Mutating a minibinder against cyclic pyranopterin monophosphate synthase

The starting design was an 83-residue helical minibinder that laid its first and third helices against a largely helical face of its target, cyclic pyranopterin monophosphate synthase.

Target sequence: MPPRLTHLDDHGACRMVDVGGKEPTARRAVATAVVRMASETLGLIRSGDAAKGDVLSAARLAGVMAAKKTADLIPLCHPLGLDAVQVDFHFQEPDALTIEACASVHARTGVEMEAMTAAAISALTVYDMVKAVDRGVVIEHVRLEAKSGGRSGDWRRDHAD

Starting binder sequence: MITLEEVIDDLAEKFTSGNFDKKAAEEIAKQFKEVGKNLSASQRDLVLRILQKLASNPDFSKEAREELLEFVEYFRKEMDKEQ

Folding the sequences together gives this model.
């Protein structure tokens, strides 16, 4: 039987997930975004003058700020007091930047949406900062890579794809 | 020597910890002041945009936002002196 969306009841109506019966636990989620660009553009981020550090640092800040605002953006997410948000970058030569966002909390619900929001807004910030030199930048995906904690247990993306 | 990257990364950590009072605003302003003499024009523009965004961020207390606005005016004046 395929899994059902957690924000729908048995009648398909959209509603908030009821977490009132769960104990607060340590919850962690990791999400990534991939930003594809011209190889010259990636080179400017990697080895450019002040712009290299400024692009990634600005994207990191934007992602962290966005993670804390996820409930303002996603109507059925609960407000959460996050314990940590980290955004890291991996150069995928010759033409991509992978953004990895990790969020953690001690709470009754998971942080998958916070991690994904951080990755997404970091990716948009990279786009915004390089768009003057590369209009062809593409955010190829934003996806969950792993989660841990909660009643449903751990999940990790199968890297065979 | 403190770099712009280090200041922005420390700011991101402050957002994680939730420290948004006047003291945090003063620390942020001090860090940006320390790096300010060594910034390029594009870096100074980035700093100004960051500070303005923070000064309008409701997660900061009213007193913290006022502190940041005062520093925005200081920083803008320093940019004008270097033209």
């Amino acid at each position: 039987m395929p899994p059902r969306l957690t924000h729908l009841d048995d009648h398909g109506a959209c509603r908030m997930v009821d977490v009132g019966g769960k104990e607060p636990t340590a919850r962690r989620a990791v999400a990534t975004a991939v930003v594809r660009m011209a190889s010259e553009t990636l080179g400017l981020i990697r080895s450019g003058d002040a712009a290299k550090g400024d692009v990634l640092s600005a994207a990191r800040l934007a992602g962290v700020m966005a993670a804390k605002k996820t409930a303002d953006l996603i109507p059925l997410c609960h407000p959460l007091g996050l314990d940590a948000v980290q955004v890291d970058f991996h150069f995928q030569e010759p033409d991509a930047l992978t953004i990895e966002a990790c969020a953690s909390v001690h709470a009754r619900t998971g942080v998958e949406m916070e991690a994904m929001t951080a990755a997404a807004i970091s990716a948009l910030t990279v786009y915004d900062m390089v768009k003057a030199v590369d209009r062809g930048v593409v955010i190829e995906h934003v996806r969950l890579e792993a989660k841990s904690g909660g009643r449903s247990g751990d999940w990790r993306r199968d890297h065979a794809d | 020597m403190i770099t712009l990257e280090e200041v922005i990364d420390d700011l991101a950590e402050k957002f994680t910890s939730g420290n948004f009072d006047k003291k945090a605003a003063e620390e942020i302003a001090k860090q940006f002041k320390e790096v300010g003499k060594n910034l390029s024009a594009s870096q100074r523009d980035l700093v100004l945009r960051i500070l303005q965004k923070l000064a309008s961020n409701p997660d900061f207390s009213k007193e913290a936002r006022e502190e940041l606005l005062e520093f925005v005016e200081y920083f803008r004046k320093e940019m004008d002196k270097e033209q």

All structures and effects on binding described here were computed, not measured.

The binder's Ile8, Leu11, Ala12 and Phe15 in helix 1, with Ile50 in helix 3, gathered around target Leu61. Beside this hydrophobic cluster, binder Asp9 formed a salt bridge with target Arg60, while binder Leu4 and Leu46 rested against target Asp54. Each candidate was made from, and compared with, the best design so far, called the reference.

The first candidate changed Ile8 to Arg, Asp9 to Glu and Phe20 to Val. Ile8 had rested on target Ser57 and Leu61, Asp9 had paired with target Arg60, and Phe20, in a loop, had grazed target Lys68. Predicted affinity decreased sharply, and the binder could not be placed reliably. A positive charge between the target's leucine and arginine was a plausible cause, though the mutations were not separated.

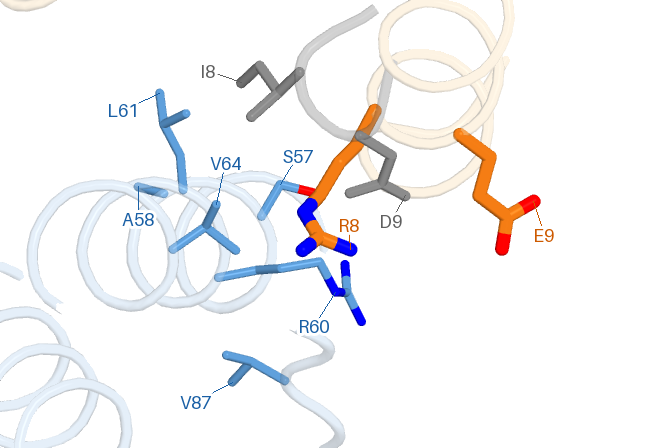
Ile8 to Arg and Asp9 to Glu, overlaid on the earlier pose near target Ser57, Arg60 and Leu61, with old side chains gray, new ones orange and target residues blue. Each close-up shows one of several predicted models, with close polar atoms joined by dashes; only those that persist from model to model count as bonds in the text.

Next came Glu5 to Ser in helix 1 and Ser56 to Val in helix 3. Glu5 had only brushed target Gly53 and Ser57, and Ser56 had no stable contact. Computed binding went up, and this became the reference. Ser5 hydrogen-bonded to target Asp54, to the backbone of target Gly53 and, through a backbone bond, to target Ser57, which also gained a bond from binder Asp9. A small hydroxyl probably suited this acidic neighborhood better than a carboxylate, although Val56 may have contributed.

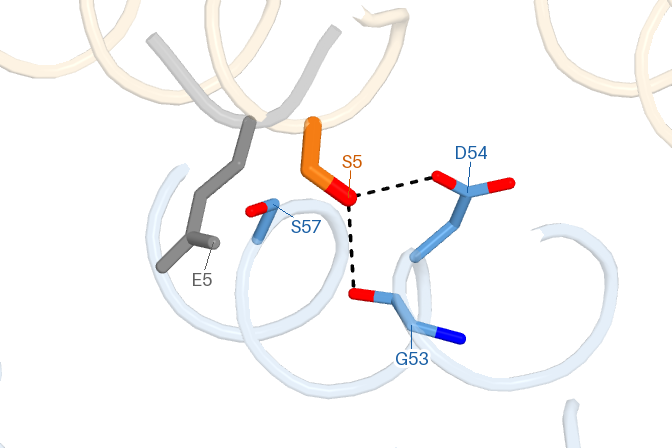
Glu5 to Ser beside target Gly53, Asp54 and Ser57.

Phe15 to Val was then tried alone. The phenylalanine lay against target Leu61, Val64, Met65 and Lys68, with a backbone hydrogen bond to that lysine. The candidate was predicted to bind far worse. No dependable arrangement emerged, suggesting that this version of the binder relied on the ring's broad hydrophobic contact.

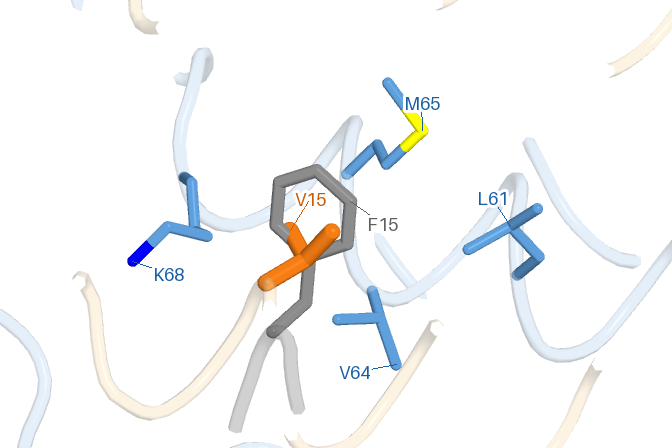
Phe15 to Val among target Leu61, Val64, Met65 and Lys68.

Leu11 to Ile and Ile50 to Pro altered two residues that both touched target Leu61. The pair was predicted to be strongly deleterious, leaving the binder's position uncertain. Proline was the likelier culprit, since it lacks the amide hydrogen that a helix needs and could have distorted helix 3.

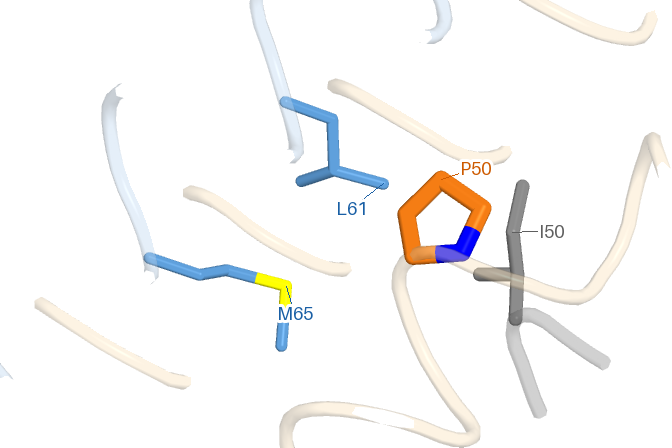
Ile50 to Pro, overlaid on the earlier pose near target Leu61 and Met65.

Gln43 to Met replaced a helix 3 residue that, in the reference, hydrogen-bonded to target Asp54. Computed binding went down steeply, with no trustworthy model of the complex. Methionine is about as long as glutamine but cannot donate a hydrogen bond, so the polar tip probably mattered.

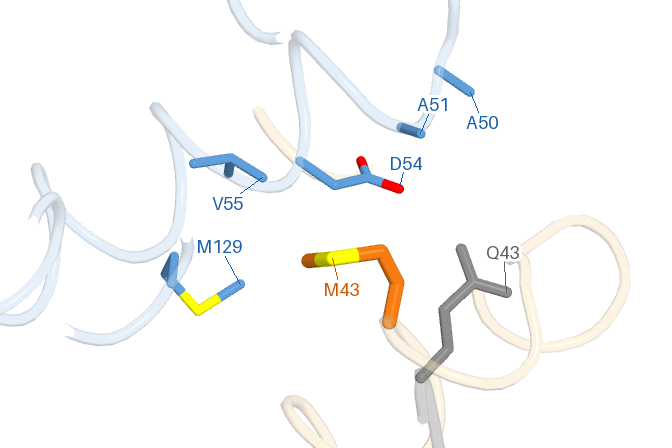
Gln43 to Met near target Ala50, Asp54 and Met129.

Another candidate combined Thr16 to Ser, Ala29 to Ile and Asp45 to Lys. Thr16 sat against Ala84 and Val85 on a target strand, while the other two, in helices 2 and 3, made no lasting contact. Predicted affinity increased, and all three mutations entered the reference. Ser16 hydrogen-bonded to the backbone of target Val85, though binder Asp59 lost a salt bridge to target Lys68. Removing the methyl may have let the hydroxyl approach the strand. Ile29 and Lys45 stayed off the interface but could have acted indirectly.

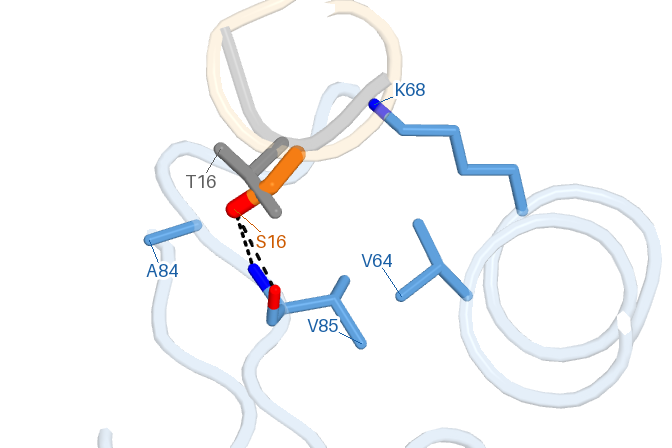
Thr16 to Ser beside target Ala84 and Val85.

Ser5 to Gly, Asp9 to Gln and Phe15 to Leu followed. Ser5 had bonded to target Gly53, Asp54 and Ser57, Asp9 to target Ser57 and Arg60, and Phe15 had covered target Leu61 and Met65. This combination was predicted to bind much worse. Gly5 kept only the backbone bond to target Ser57, Gln9 merely leaned on target Arg60, and Leu15 no longer reached target Leu61. Any of these losses could have contributed.

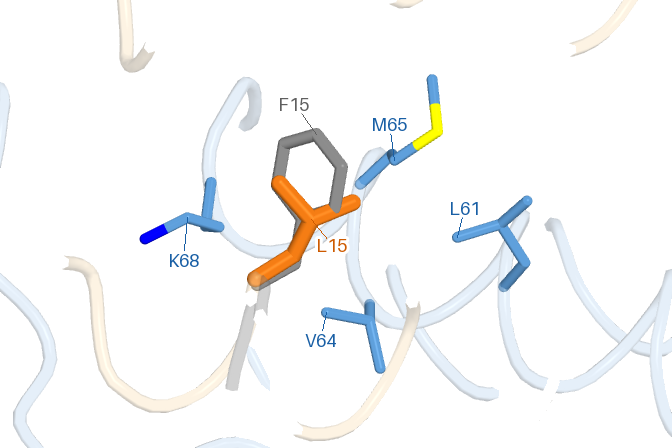
Phe15 to Leu near target Leu61, Met65 and Lys68.

Ser5 to Val, Ser16 to Asp and Gln43 to Ser were tested together. Ser5 and Gln43 shared target Asp54 as a hydrogen-bond partner, and Ser16 bonded to the backbone of target Val85. Predicted affinity fell a long way, and the complex was too uncertain to interpret. Valine lacks a hydroxyl, aspartate is normally no donor, and serine has less reach than glutamine, so several bonds may have been lost at once.

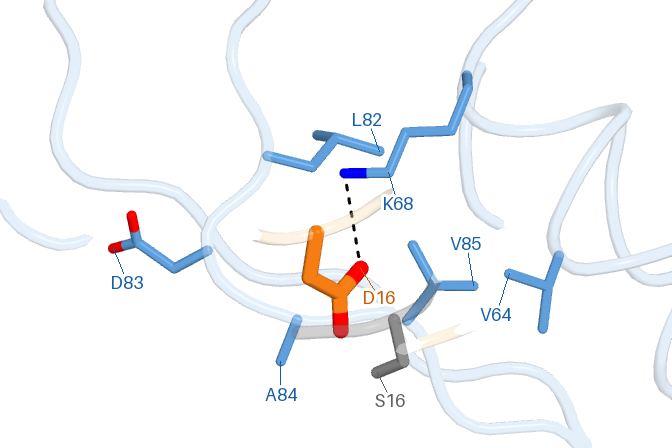
Ser16 to Asp near target Lys68, Asp83 and Val85.

The next mutations were Leu11 to Tyr, Phe15 to Met and, in a binder loop, Asn57 to Ser. Leu11 and Phe15 had touched target Leu61, while Phe15 and, faintly, Asn57 had met target Met65. There was a large drop in computed binding. Tyr11 still touched target Leu61, Met15 lay on target Val64 and Met65, and the new serine had no regular partner. Tyrosine may have been too bulky or polar for the cluster, but the contacts did not explain so large a loss.

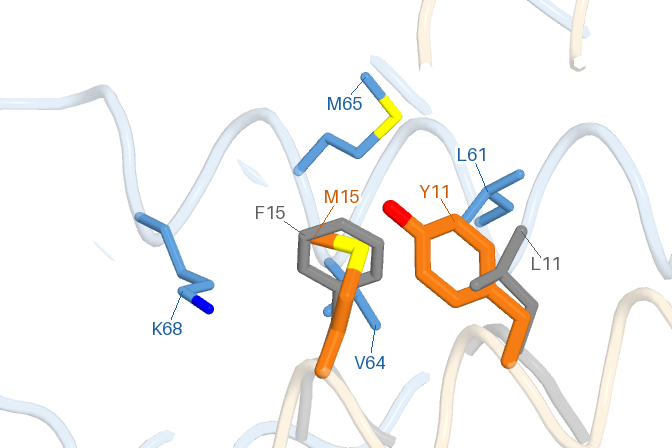
Phe15 to Met and Leu11 to Tyr near target Leu61, Val64 and Met65.

Leu4 to Phe was paired with Ile8 to Arg. Leu4 had rested on target Asp54, and Ile8 on target Ser57 and Leu61. The change was predicted to be severely deleterious, and no credible placement was found. Suspicion again fell on a charge at position 8, although the larger ring at position 4 could also have interfered.

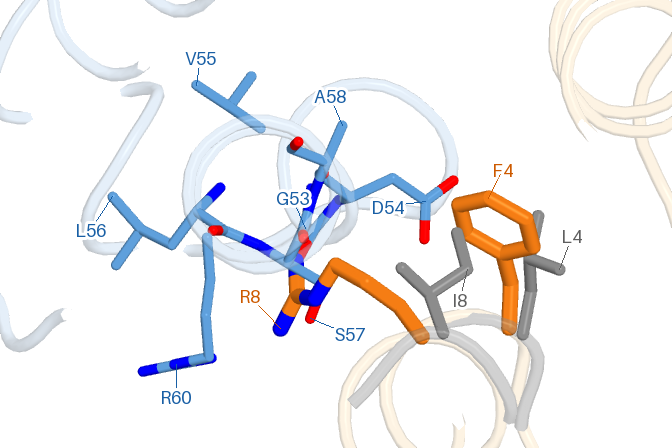
Ile8 to Arg and Leu4 to Phe, overlaid on the earlier pose near target Asp54, Ser57 and Arg60.

Ser16 to Ile, Ser17 to Asn and Gln43 to Asn came next. Ser16 and Gln43 had hydrogen-bonded to target Val85 and Asp54 respectively, whereas Ser17 had no persistent contact. Predicted affinity decreased greatly. Ile16 nestled against target Val64 and Val85, Asn17 remained free, and Asn43 touched target Asp54 without bonding. Binder Ser5 also lost its bonds to target Asp54 and Ser57. The added hydrophobic contact apparently could not replace these polar interactions.

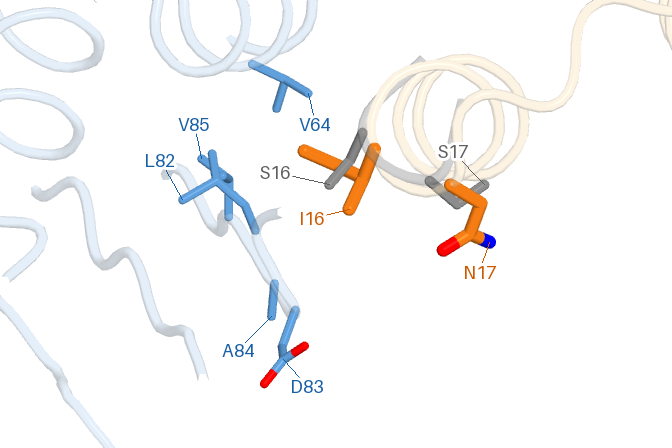
Ser16 to Ile and Ser17 to Asn near target Val64 and Val85, with the old binder overlaid on the new pose.

A further candidate carried Ser5 to Ala, Leu11 to Ile and Lys53 to Ile. Ser5 had bonded to target Gly53, Asp54 and Ser57, Leu11 had touched target Leu61, and Lys53 in helix 3 had no settled partner. The set was predicted to be neutral and was not kept. Ala5 sat against target Lys52 and Gly53 and retained the backbone bond to target Ser57. Ile11 stayed on target Leu61, Ile53 reached target Met65, and binder Ser16 gained a backbone bond to target Lys68. These gains may have offset the missing hydroxyl.

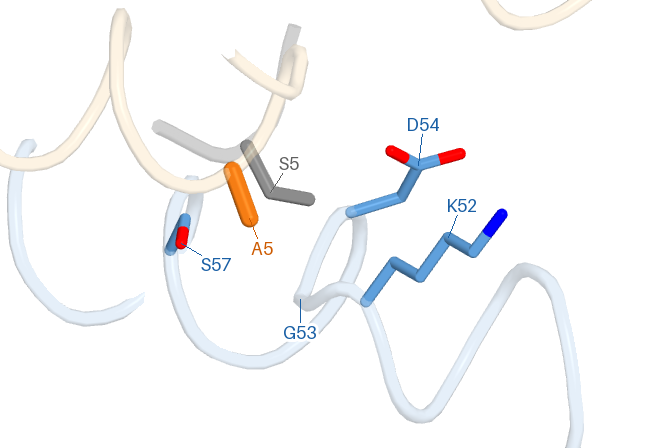
Ser5 to Ala beside target Lys52, Gly53, Asp54 and Ser57.

Ile8 to Lys changed only the side chain lying on target Ser57 and Leu61. Computed binding plunged, and the binder had no well-defined position. Here the effect belonged to position 8 alone, supporting the idea that a long, charged residue was costly to bury there.

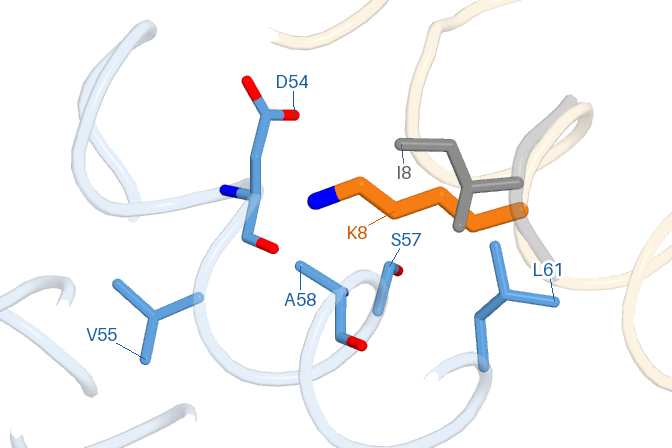
Ile8 to Lys, overlaid on the earlier pose near target Ser57 and Leu61.

Ser16 to Phe exchanged the hydroxyl bonded to the backbone of target Val85 for an aromatic ring. This candidate was predicted to bind worse. Phe16 rested on target Ala84, binder Phe15 picked up target Val64, and binder Asp59 regained its salt bridge with target Lys68. Together these seemingly fell short of a small residue bonded to the strand.

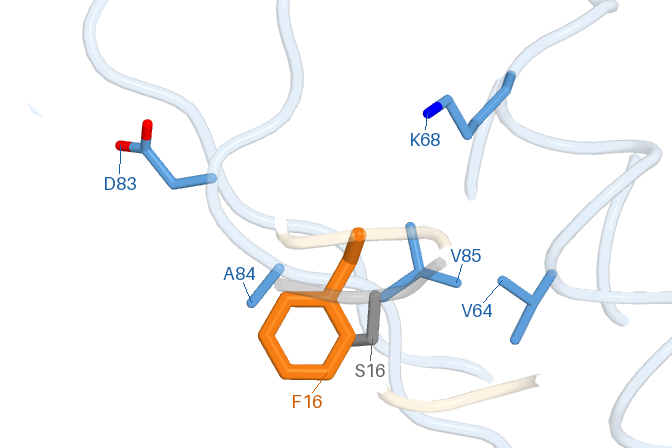
Ser16 to Phe near target Val64, Ala84 and Val85.

Ser5 to Thr, Ser16 to Leu and Ile50 to Val were then combined. The serines had hydrogen-bonded around target Asp54 and at target Val85, and Ile50 had touched target Leu61. A large decrease in predicted affinity followed. Thr5 bonded only to target Ser57, Leu16 spread over target Val64, Leu82, Ala84 and Val85, and Val50 kept its contact. Binder Ala12 moved from target Arg60 and Leu61 to Val64, and binder Asp9 lost its bond to target Ser57, suggesting that bulkier residues had displaced helix 1.

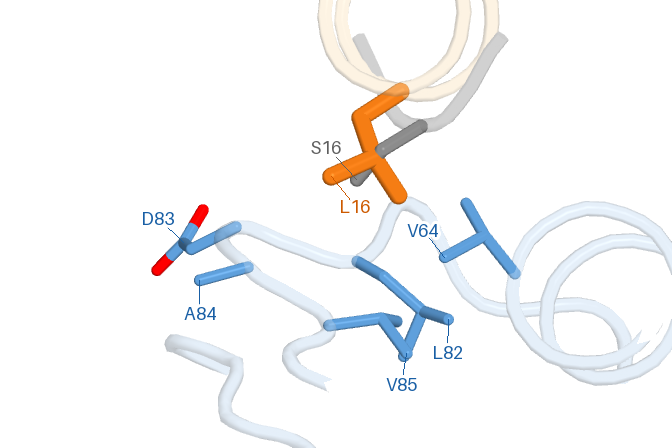
Ser16 to Leu near target Val64, Leu82, Ala84 and Val85, with the old binder overlaid on the new pose.

Phe15 to Val was tried on the current reference, where the ring lay on target Leu61 and Met65. The mutation was predicted to be beneficial and was carried forward. Val15 sat against target Val64 and Lys68 and kept its backbone bond to the lysine, which also gained one from binder Ser16. The same mutation had sharply lowered computed binding before the binder acquired Ser16, Ile29 and Lys45. Perhaps the neighboring serine let a smaller residue settle against the target, but its role was not isolated.

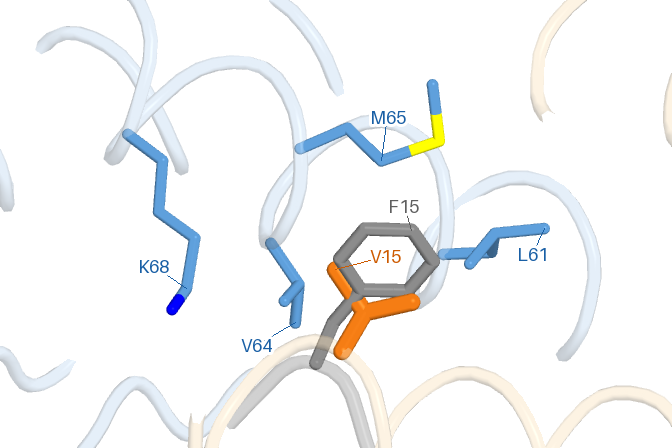
Phe15 to Val beside target Leu61, Val64, Met65 and Lys68.

Val72 to Ala shortened a helix 4 residue with no sustained target contact. Computed binding was essentially unchanged, and the reference stayed. Ala72 was also away from the interface, which probably explained the indifference.

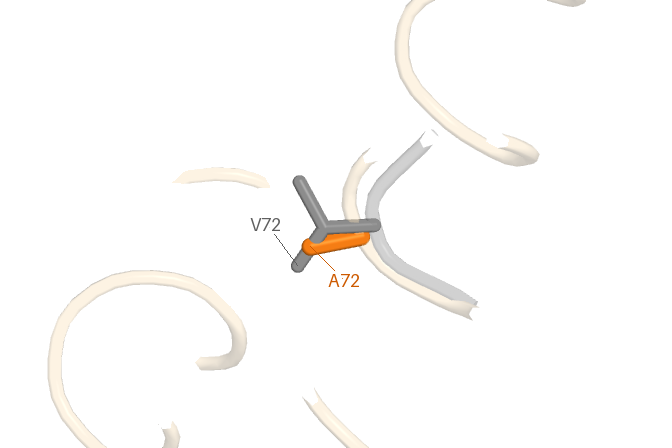
Val72 to Ala, with no target residue near enough to draw.

The best design overall carried Glu5 to Ser, Phe15 to Val, Thr16 to Ser, Ala29 to Ile, Asp45 to Lys and Ser56 to Val. It was predicted to bind far better than the start, with a confidently modelled interface.

Final binder sequence: MITLSEVIDDLAEKVSSGNFDKKAAEEIIKQFKEVGKNLSASQRKLVLRILQKLAVNPDFSKEAREELLEFVEYFRKEMDKEQ

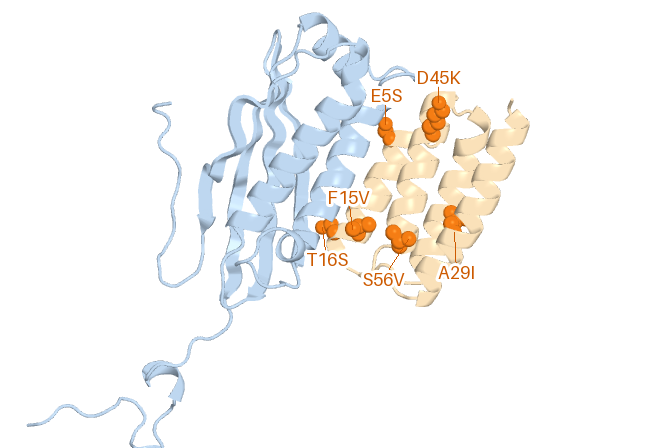
The final complex, with the target pale blue, the binder pale orange and side chains that differ from the start as orange spheres.

Against this target, the predictions favored a hydrophobic center flanked by well-placed polar groups. Binder Ile8, Leu11, Ala12 and Ile50 enclosed target Leu61, with binder Leu46 on target Ala58 and Met129. Around them, the preferred binder residues were aspartate at position 9 for target Arg60, glutamine at 43 to reach target Asp54, and serine at 16 for the backbone of target Val85. Position 5 suited serine, with alanine tolerated in one combination. Position 15 depended on its context, favoring valine only in the design that carried Ser16, Ile29 and Lys45. The predictions argued against a positive charge at position 8, bulk at 16 and loss of the hydrogen bond at 43, and, less directly, against proline in helix 3.